# A helical minibinder against an actinomycete DUF4240 protein

The target is a DUF4240 domain-containing protein from Actinomycetes, possibly one domain of it: MREDLREELARRTEADQQVRNAWLAITSTRHSDPAGRDGAAGTDAADPAEREVLADRMREIDADNTAWLRAVIAEHGWPGETLVGPVGASDAWLIAQHADHDPEFQAECLELLRAAVVAGDASTRHLAYLTDRVLCARDEPQIYGTQFWRGPQGTDALGPRPIADPEHLDARRAAAGLEPFATYLAHMTA

The starting binder has 65 residues: MFTEEEKAFMKRFKRNLENLPDPDILLDAFAQTMHDQMPGGPDFYERFKPILEEYIKEIKERRKK

Computed backbone of the complex, before any changes:
């Protein structure tokens, strides 16, 4: 195991999550209003300048993490559980999952992650999520129902992006180690 | 029981809560945050949510001082 890579993955994941949680703290619509459903005053009180600073910081972190992960892959291949441990492999997946600015890189990572899963060196849950992310970036129906949006205009209630073959969705989710879709939907829309 | 991935996420999540002026925000967005950051195994949401509620309660009690 490469402890130096595992530790760098942890630092990069910490930075990613810090800025995303700060973003949620200033863009959340539900916390300070008992009615909650109507886009509470907390969202309306968010400073537009602070929001833009955080958005810029998120883009910088995503771009830097993408460049770093690309270099790791070039030297070592996909950082799976053997190379970086299960937590490090989760961190590598997170960086790839958040590389939305580079959908071609996400698609390359998807194929590497798939091979790692076949080898028993990565998570089927991570593969399901990245599969859906890549499909959604292509405007294709997702397979596992993991990706949510507020509709094509961004104005709807939070709901799943289009799902392929919904009759067999729960069989696919169970095979990937995911909870039933109805349970996930309830969590995401609560 | 929690996997190593789940434990690492929970530890990081607790640090993030302690750094926020209003930690209830992360409870409201917990499911989105969890699944965007680390998809847990089946029932992870139900297993972690009461622990998260206790973290927030502790933070609020400390801040009353």

The site is mostly helical. One stretch of the target runs from Glu14 through Arg20, Asn21 and Leu24 to a loop carrying Arg30. Trp93, His98, Arg125 and Tyr129 form an adjoining region, and His187 and Met188 lie near the C-terminus. The binder faces this surface with three helices and their connecting loops.

Nothing here is measured in a lab: all structures and outcomes are computational predictions. Each design is made from, and compared with, the best so far, called the incumbent.

## The first helix and the loops

The first design changes binder Ala8, which rests against target Val87, to Leu. The edit is predicted to be strongly deleterious, and the starting binder stays the incumbent. No reliable binding pose emerges, so new contacts cannot be read. There may simply be too little room here for a larger side chain.

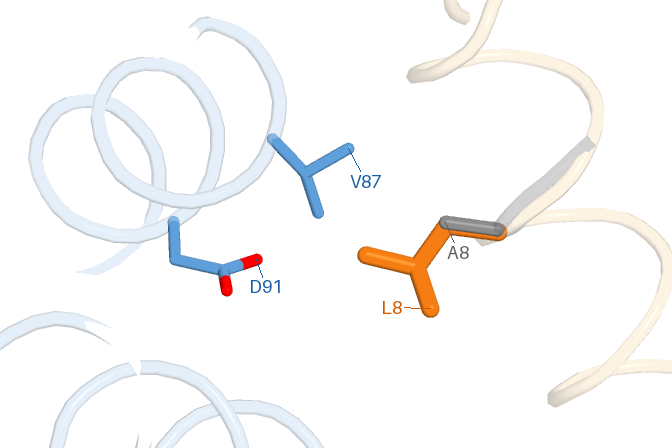
Ala8 to Leu, overlaid on the earlier pose beside target Val87 and Asp91, with the old side chain gray, the new one orange and target residues blue. Only one of the repeated predictions is pictured each time, with dashes for its possible hydrogen bonds; only those that persist from model to model count as bonds in the text.

The next design changes Leu20 to Arg and Ala29 to Met. Leu20 sits in the first loop against target Ala25, while Ala29, in the second helix, only grazes target Leu24. The pair ranks far lower, and the model cannot place the binder with confidence. Putting a charge on a nonpolar contact is a plausible cause, but the two edits cannot be separated.

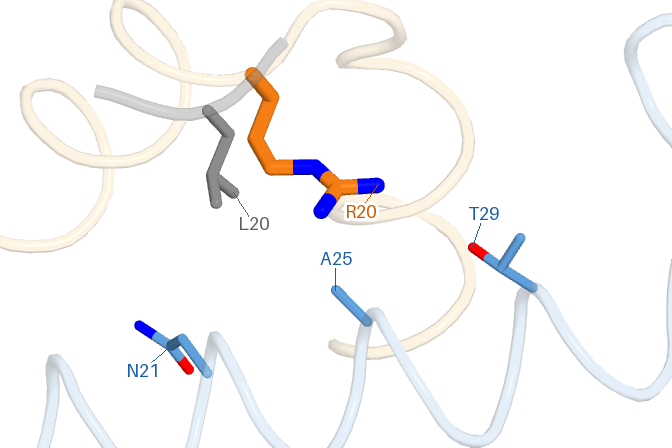
Leu20 to Arg, with target Asn21, Ala25 and Thr29.

Pro39 to Ala alters the second loop, where the proline lies against target Trp93, His126 and Tyr129 and its backbone hydrogen-bonds to target Arg125. The modelled interaction gets stronger, and this design becomes the incumbent. Ala39 keeps the hydrogen bond and both aromatic partners Trp93 and Tyr129, and packs against Arg125 in place of His126. Binder Asp22 also gains a salt bridge to target Arg30. A smaller, less constrained residue probably lets the loop settle more comfortably.

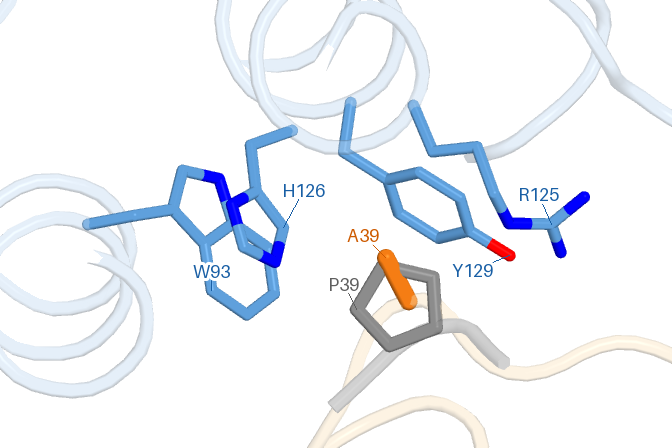
Pro39 to Ala, with target Trp93, Arg125, His126 and Tyr129.

## The second helix and its neighbors

Ala31, in the second helix, nestles against target His187 and Met188. Changing Ala31 to Glu makes the binder much less likely to bind, by the model. The glutamate loses Met188 and hardly reaches His187, and binder Phe30 comes off that histidine too. A carboxylate is costly to strip of water, which likely makes it a poor match for this close, largely nonpolar contact.

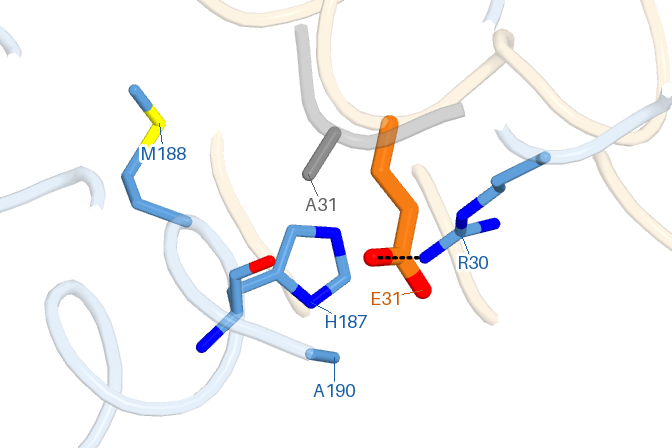
Ala31 to Glu, with target Arg30, His187, Met188 and Ala190.

In the first helix, one design combines Glu5 to Tyr with Phe13 to Met. Glu5 hydrogen-bonds to target Ser90 and His126, and Phe13 brushes target Asn21. The design scores below the incumbent. Tyr5 still leans on Ser90 but makes neither hydrogen bond, and Met13 remains marginal. The lost polar contacts may explain the drop, though Met13 could contribute.

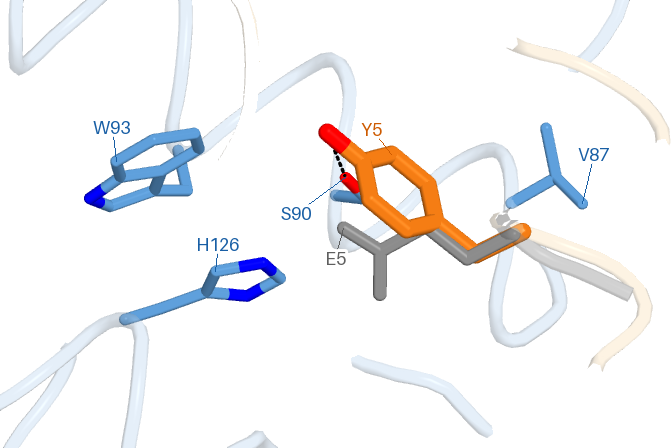
Glu5 to Tyr, with target Val87, Ser90, Trp93 and His126.

Ala29 to Phe comes together with Ala31 to Val. In the incumbent, Ala29 just reaches target Ser28, and Ala31 meets target His187 and Met188. The combination is predicted to be neutral and is not kept. Phe29 now packs against target Leu24 and Ser28, and Val31 retains both partners, but binder Asp22 and Asp28 lose their salt bridges to target Arg30. Gains and losses may cancel.

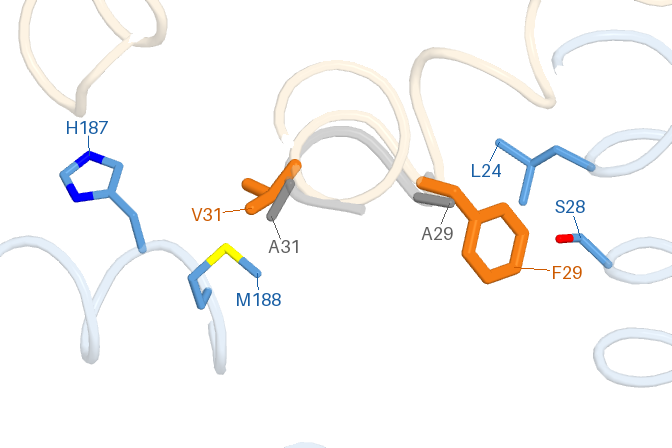
Ala31 to Val and Ala29 to Phe, with target Leu24, Ser28, His187 and Met188.

Thr33 makes only glancing contact with target Asn21 and Leu24. With Thr33 to Val, the design ranks higher and takes over as incumbent. Valine touches the same residues just as lightly, while binder Phe13 gains packing on Asn21 and binder Pro42 on target His187. The local contacts do not explain the gain, but replacing a hydroxyl with a methyl beside a leucine plausibly offers a better nonpolar match at the same size.

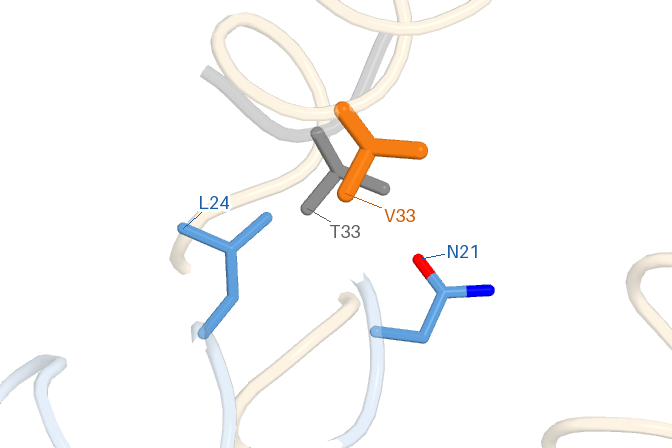
Thr33 to Val, with target Asn21 and Leu24.

Gln37 to Met and Tyr45 to Thr are tried together. Gln37 hydrogen-bonds to target Asn21 and, through backbone, to target Gln17; Tyr45, in the third helix, lies against target His187. The modelled interaction gets much weaker. Met37 packs among target Gln17, Arg20 and Asn21 without either hydrogen bond, and binder Asp36 loses its salt bridge to Arg20. Thr45 keeps His187 and even hydrogen-bonds to it. The disrupted polar network is the likelier cause, though the loss of the aromatic ring may also matter.

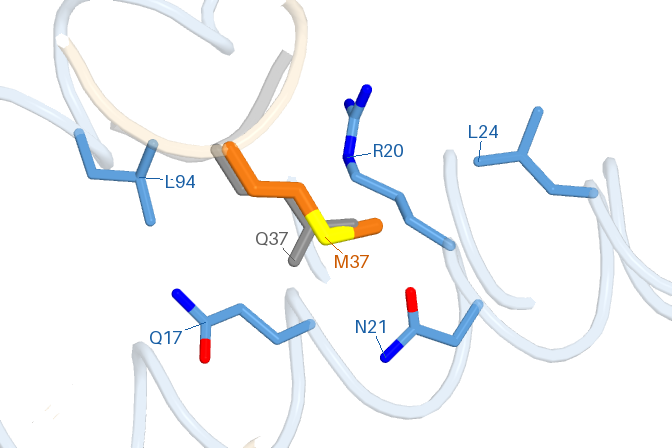
Gln37 to Met, with target Gln17, Arg20, Asn21, Leu24 and Leu94.

Another design changes Glu4 to Leu and Asp36 to Glu. Glu4 skims target Val87, whereas Asp36 forms the salt bridge with target Arg20 and a backbone hydrogen bond with target His98. These edits are predicted to be deleterious. Leu4 remains peripheral, and Glu36 keeps the His98 bond but loses the bridge. If position 36 is responsible, charge alone is not enough: one extra methylene may misplace the carboxylate.

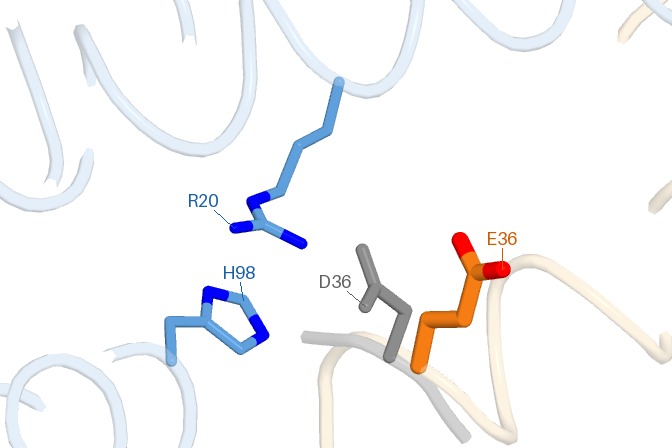
Asp36 to Glu, with target Arg20 and His98.

Met34 to Gln is paired with Tyr45 to Phe. Met34 has no lasting contact with the target, and Tyr45 rests on target His187. The result scores above the incumbent and replaces it, so both edits are carried forward. Gln34 adds a hydrogen bond to His187, while Phe45 preserves the ring's packing without the hydroxyl. The histidine now has both a polar and an aromatic partner, a reasonable explanation, although neither edit is tested alone.

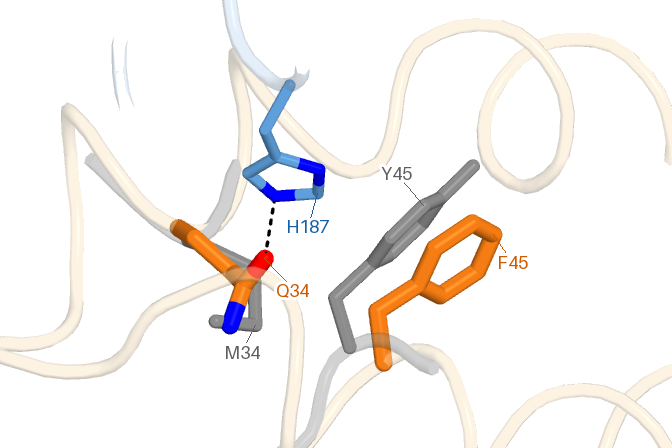
Tyr45 to Phe and Met34 to Gln, with target His187.

Arg15 to Tyr and Asp36 to Val each replace one side of a salt bridge, with target Glu14 and Arg20 respectively. The design ranks far below the incumbent. Tyr15 finds no stable partner, Val36 holds only the backbone bond to target His98, and binder Gln34 loses its hydrogen bond to target His187. Removing two charge pairs probably accounts for much of the fall, in unknown shares.

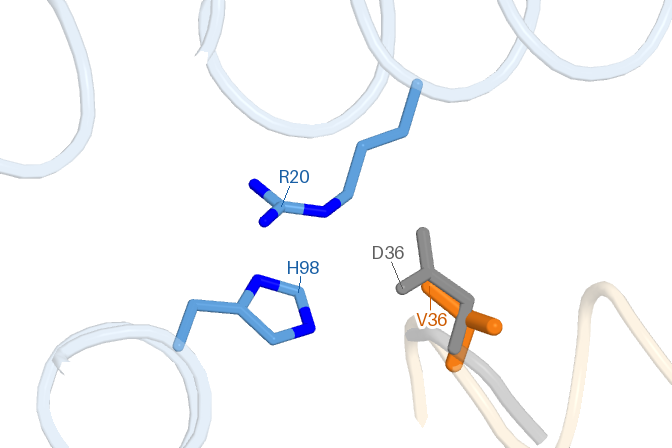
Asp36 to Val, with target Arg20 and His98.

## Position 16, the loops and nearby helix contacts

Asn16, late in the first helix, sits against target Gln18. Asn16 to His leaves the binder less likely to bind, by the model. Yet the histidine keeps Gln18, adds packing on target Gln17 and hydrogen-bonds to target Glu14 and Asn21. These contacts do not account for the decline. Binder Asp28 loses its salt bridge to target Arg30, so the local gain may come at a cost elsewhere.

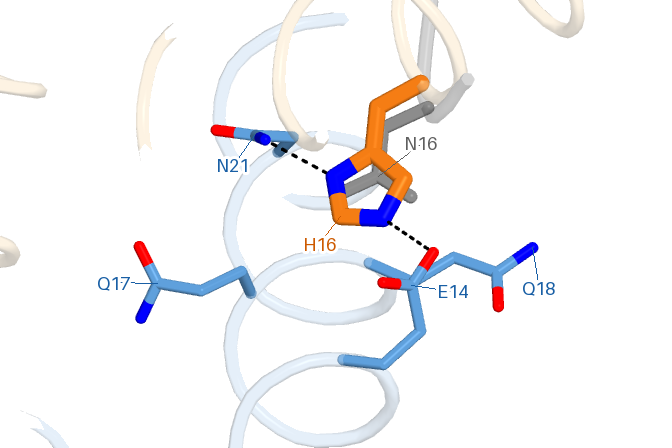
Asn16 to His, with target Glu14, Gln17, Gln18 and Asn21.

Ala39 to Pro restores the starting residue where alanine packs against target Trp93, Arg125 and Tyr129 and makes a backbone hydrogen bond to Arg125. The modelled interaction weakens sharply. Proline shifts back toward target His126 and, in this background, loses both Arg125 contacts. The salt bridges from binder Asp28 and Asp36 also disappear, suggesting that this loop influences how the whole second helix sits.

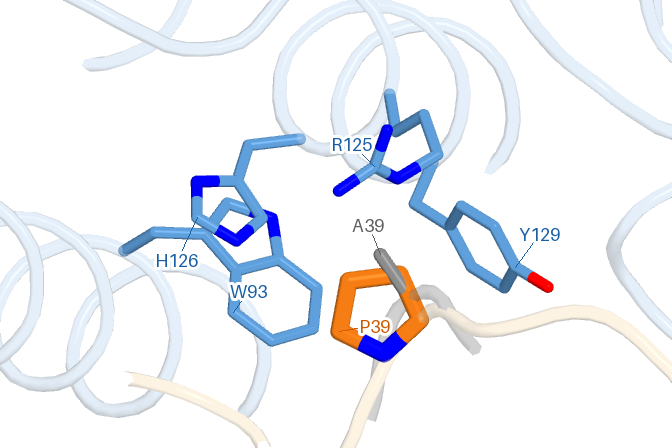
Ala39 to Pro, with target Trp93, Arg125, His126 and Tyr129.

Ala39 to Val puts a branched side chain at the same spot, among target Trp93, Arg125 and Tyr129. It scores below the incumbent. Valine retains only a faint touch on Arg125, without the aromatic packing or the hydrogen bond. Together with the proline results, this suggests a snug site that suits a small side chain.

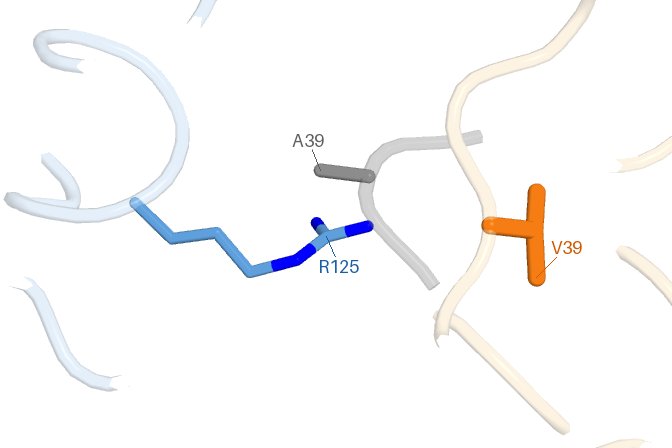
Ala39 to Val beside target Arg125, with the old binder overlaid on the new pose.

Pro21 to Asn accompanies Val33 to Glu. Pro21, in the first loop, has no consistent target partner, and Val33 now packs against target Leu24. The pair is predicted to be strongly deleterious. Asn21 of the binder stays out of contact and Glu33 still lies on Leu24, but the Asp36 salt bridge to target Arg20 and the Gln34 hydrogen bond to target His187 are gone. A charge against leucine is a likely burden, and losing proline may also loosen the loop.

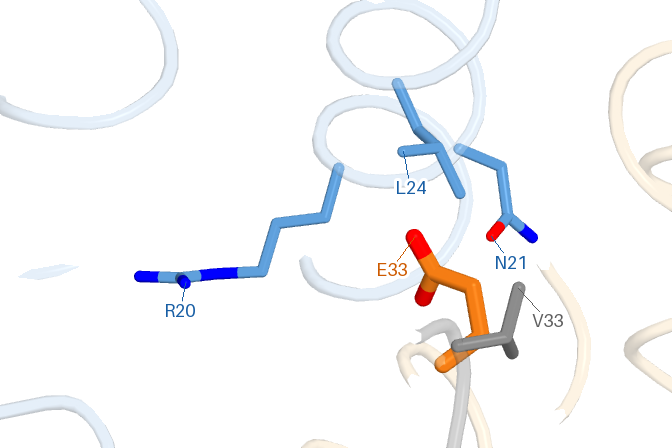
Val33 to Glu, with target Arg20, Asn21 and Leu24.

Asn16 to Asp is combined with Ala31 to Val; the old residues touch target Gln18 and target His187 and Met188, respectively. This design ranks lower. Both new side chains keep those partners, and Asp16 adds a hydrogen bond to target Asn21, but binder Leu26 lifts off target Leu24 and Ala25. Since Val31 appeared earlier in a neutral pair, suspicion leans toward Asp16, perhaps repelled by target Glu14, though nothing isolates it.

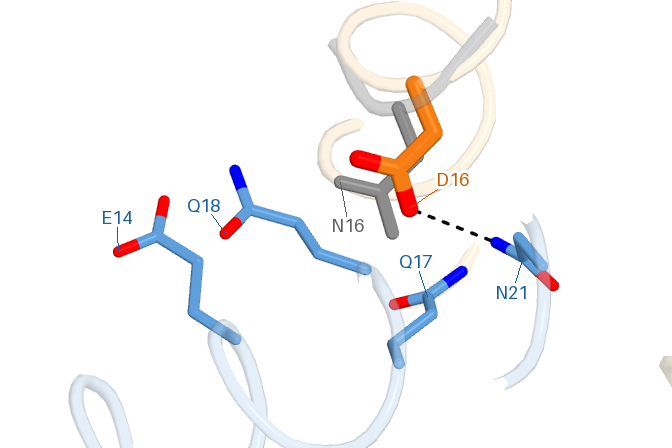
Asn16 to Asp, with target Glu14, Gln17, Gln18 and Asn21.

Asp22 to Gln removes a charge from the first loop, where the aspartate now only grazes target Arg30. The edit is predicted to be neutral, and the incumbent stands. Gln22 brushes target Thr43 instead, apparently exchanging one marginal contact for another.

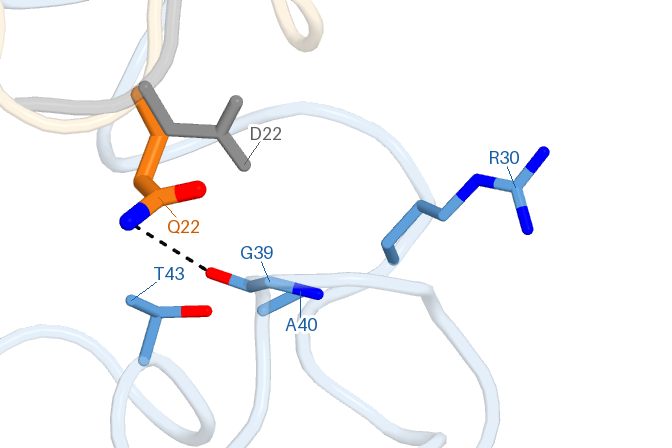
Asp22 to Gln, with target Arg30, Gly39, Ala40 and Thr43.

## What the target wants

The best design carries Pro39 to Ala, Thr33 to Val, Met34 to Gln and Tyr45 to Phe. It ranks far above the start, with a confidently predicted interface.

Its sequence is: MFTEEEKAFMKRFKRNLENLPDPDILLDAFAQVQHDQMAGGPDFFERFKPILEEYIKEIKERRKK

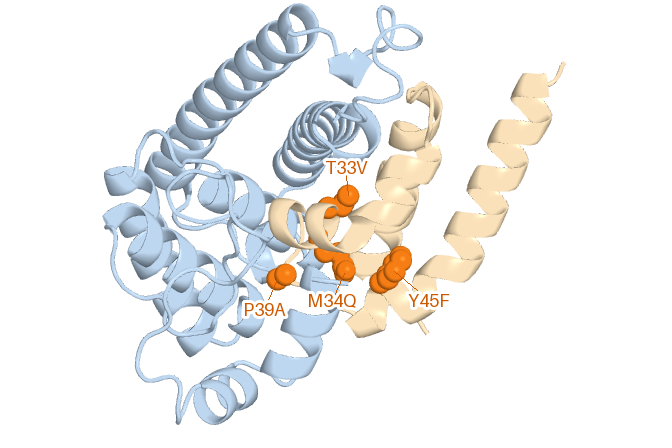
The final complex, with the target pale blue, the binder pale orange and side chains that differ from the start as orange spheres.

The predictions favor an interface carried by the second helix and the loop after it. Single edits support alanine at binder position 39, against target Trp93, Arg125 and Tyr129; valine at 33, beside target Leu24; and alanine over glutamate at 31, against target His187 and Met188. Gln34 and Phe45 are favored as a pair around His187.

The polar contacts worth preserving are binder Asp36 with target Arg20, Gln37 with target Asn21, and Arg15 with target Glu14, although this evidence comes from combined edits. Every design that loses the Asp36 bridge ranks lower. In the first helix, the predictions favor keeping Ala8 small and Asn16 unchanged, while position 22 tolerates glutamine.

They disfavor proline or valine at 39, leucine at 8 and, with less certainty for 20 and 33, charges on the nonpolar contacts at 20, 31 and 33. Added local contacts do not ensure a better predicted binder, especially when existing salt bridges or packing are lost.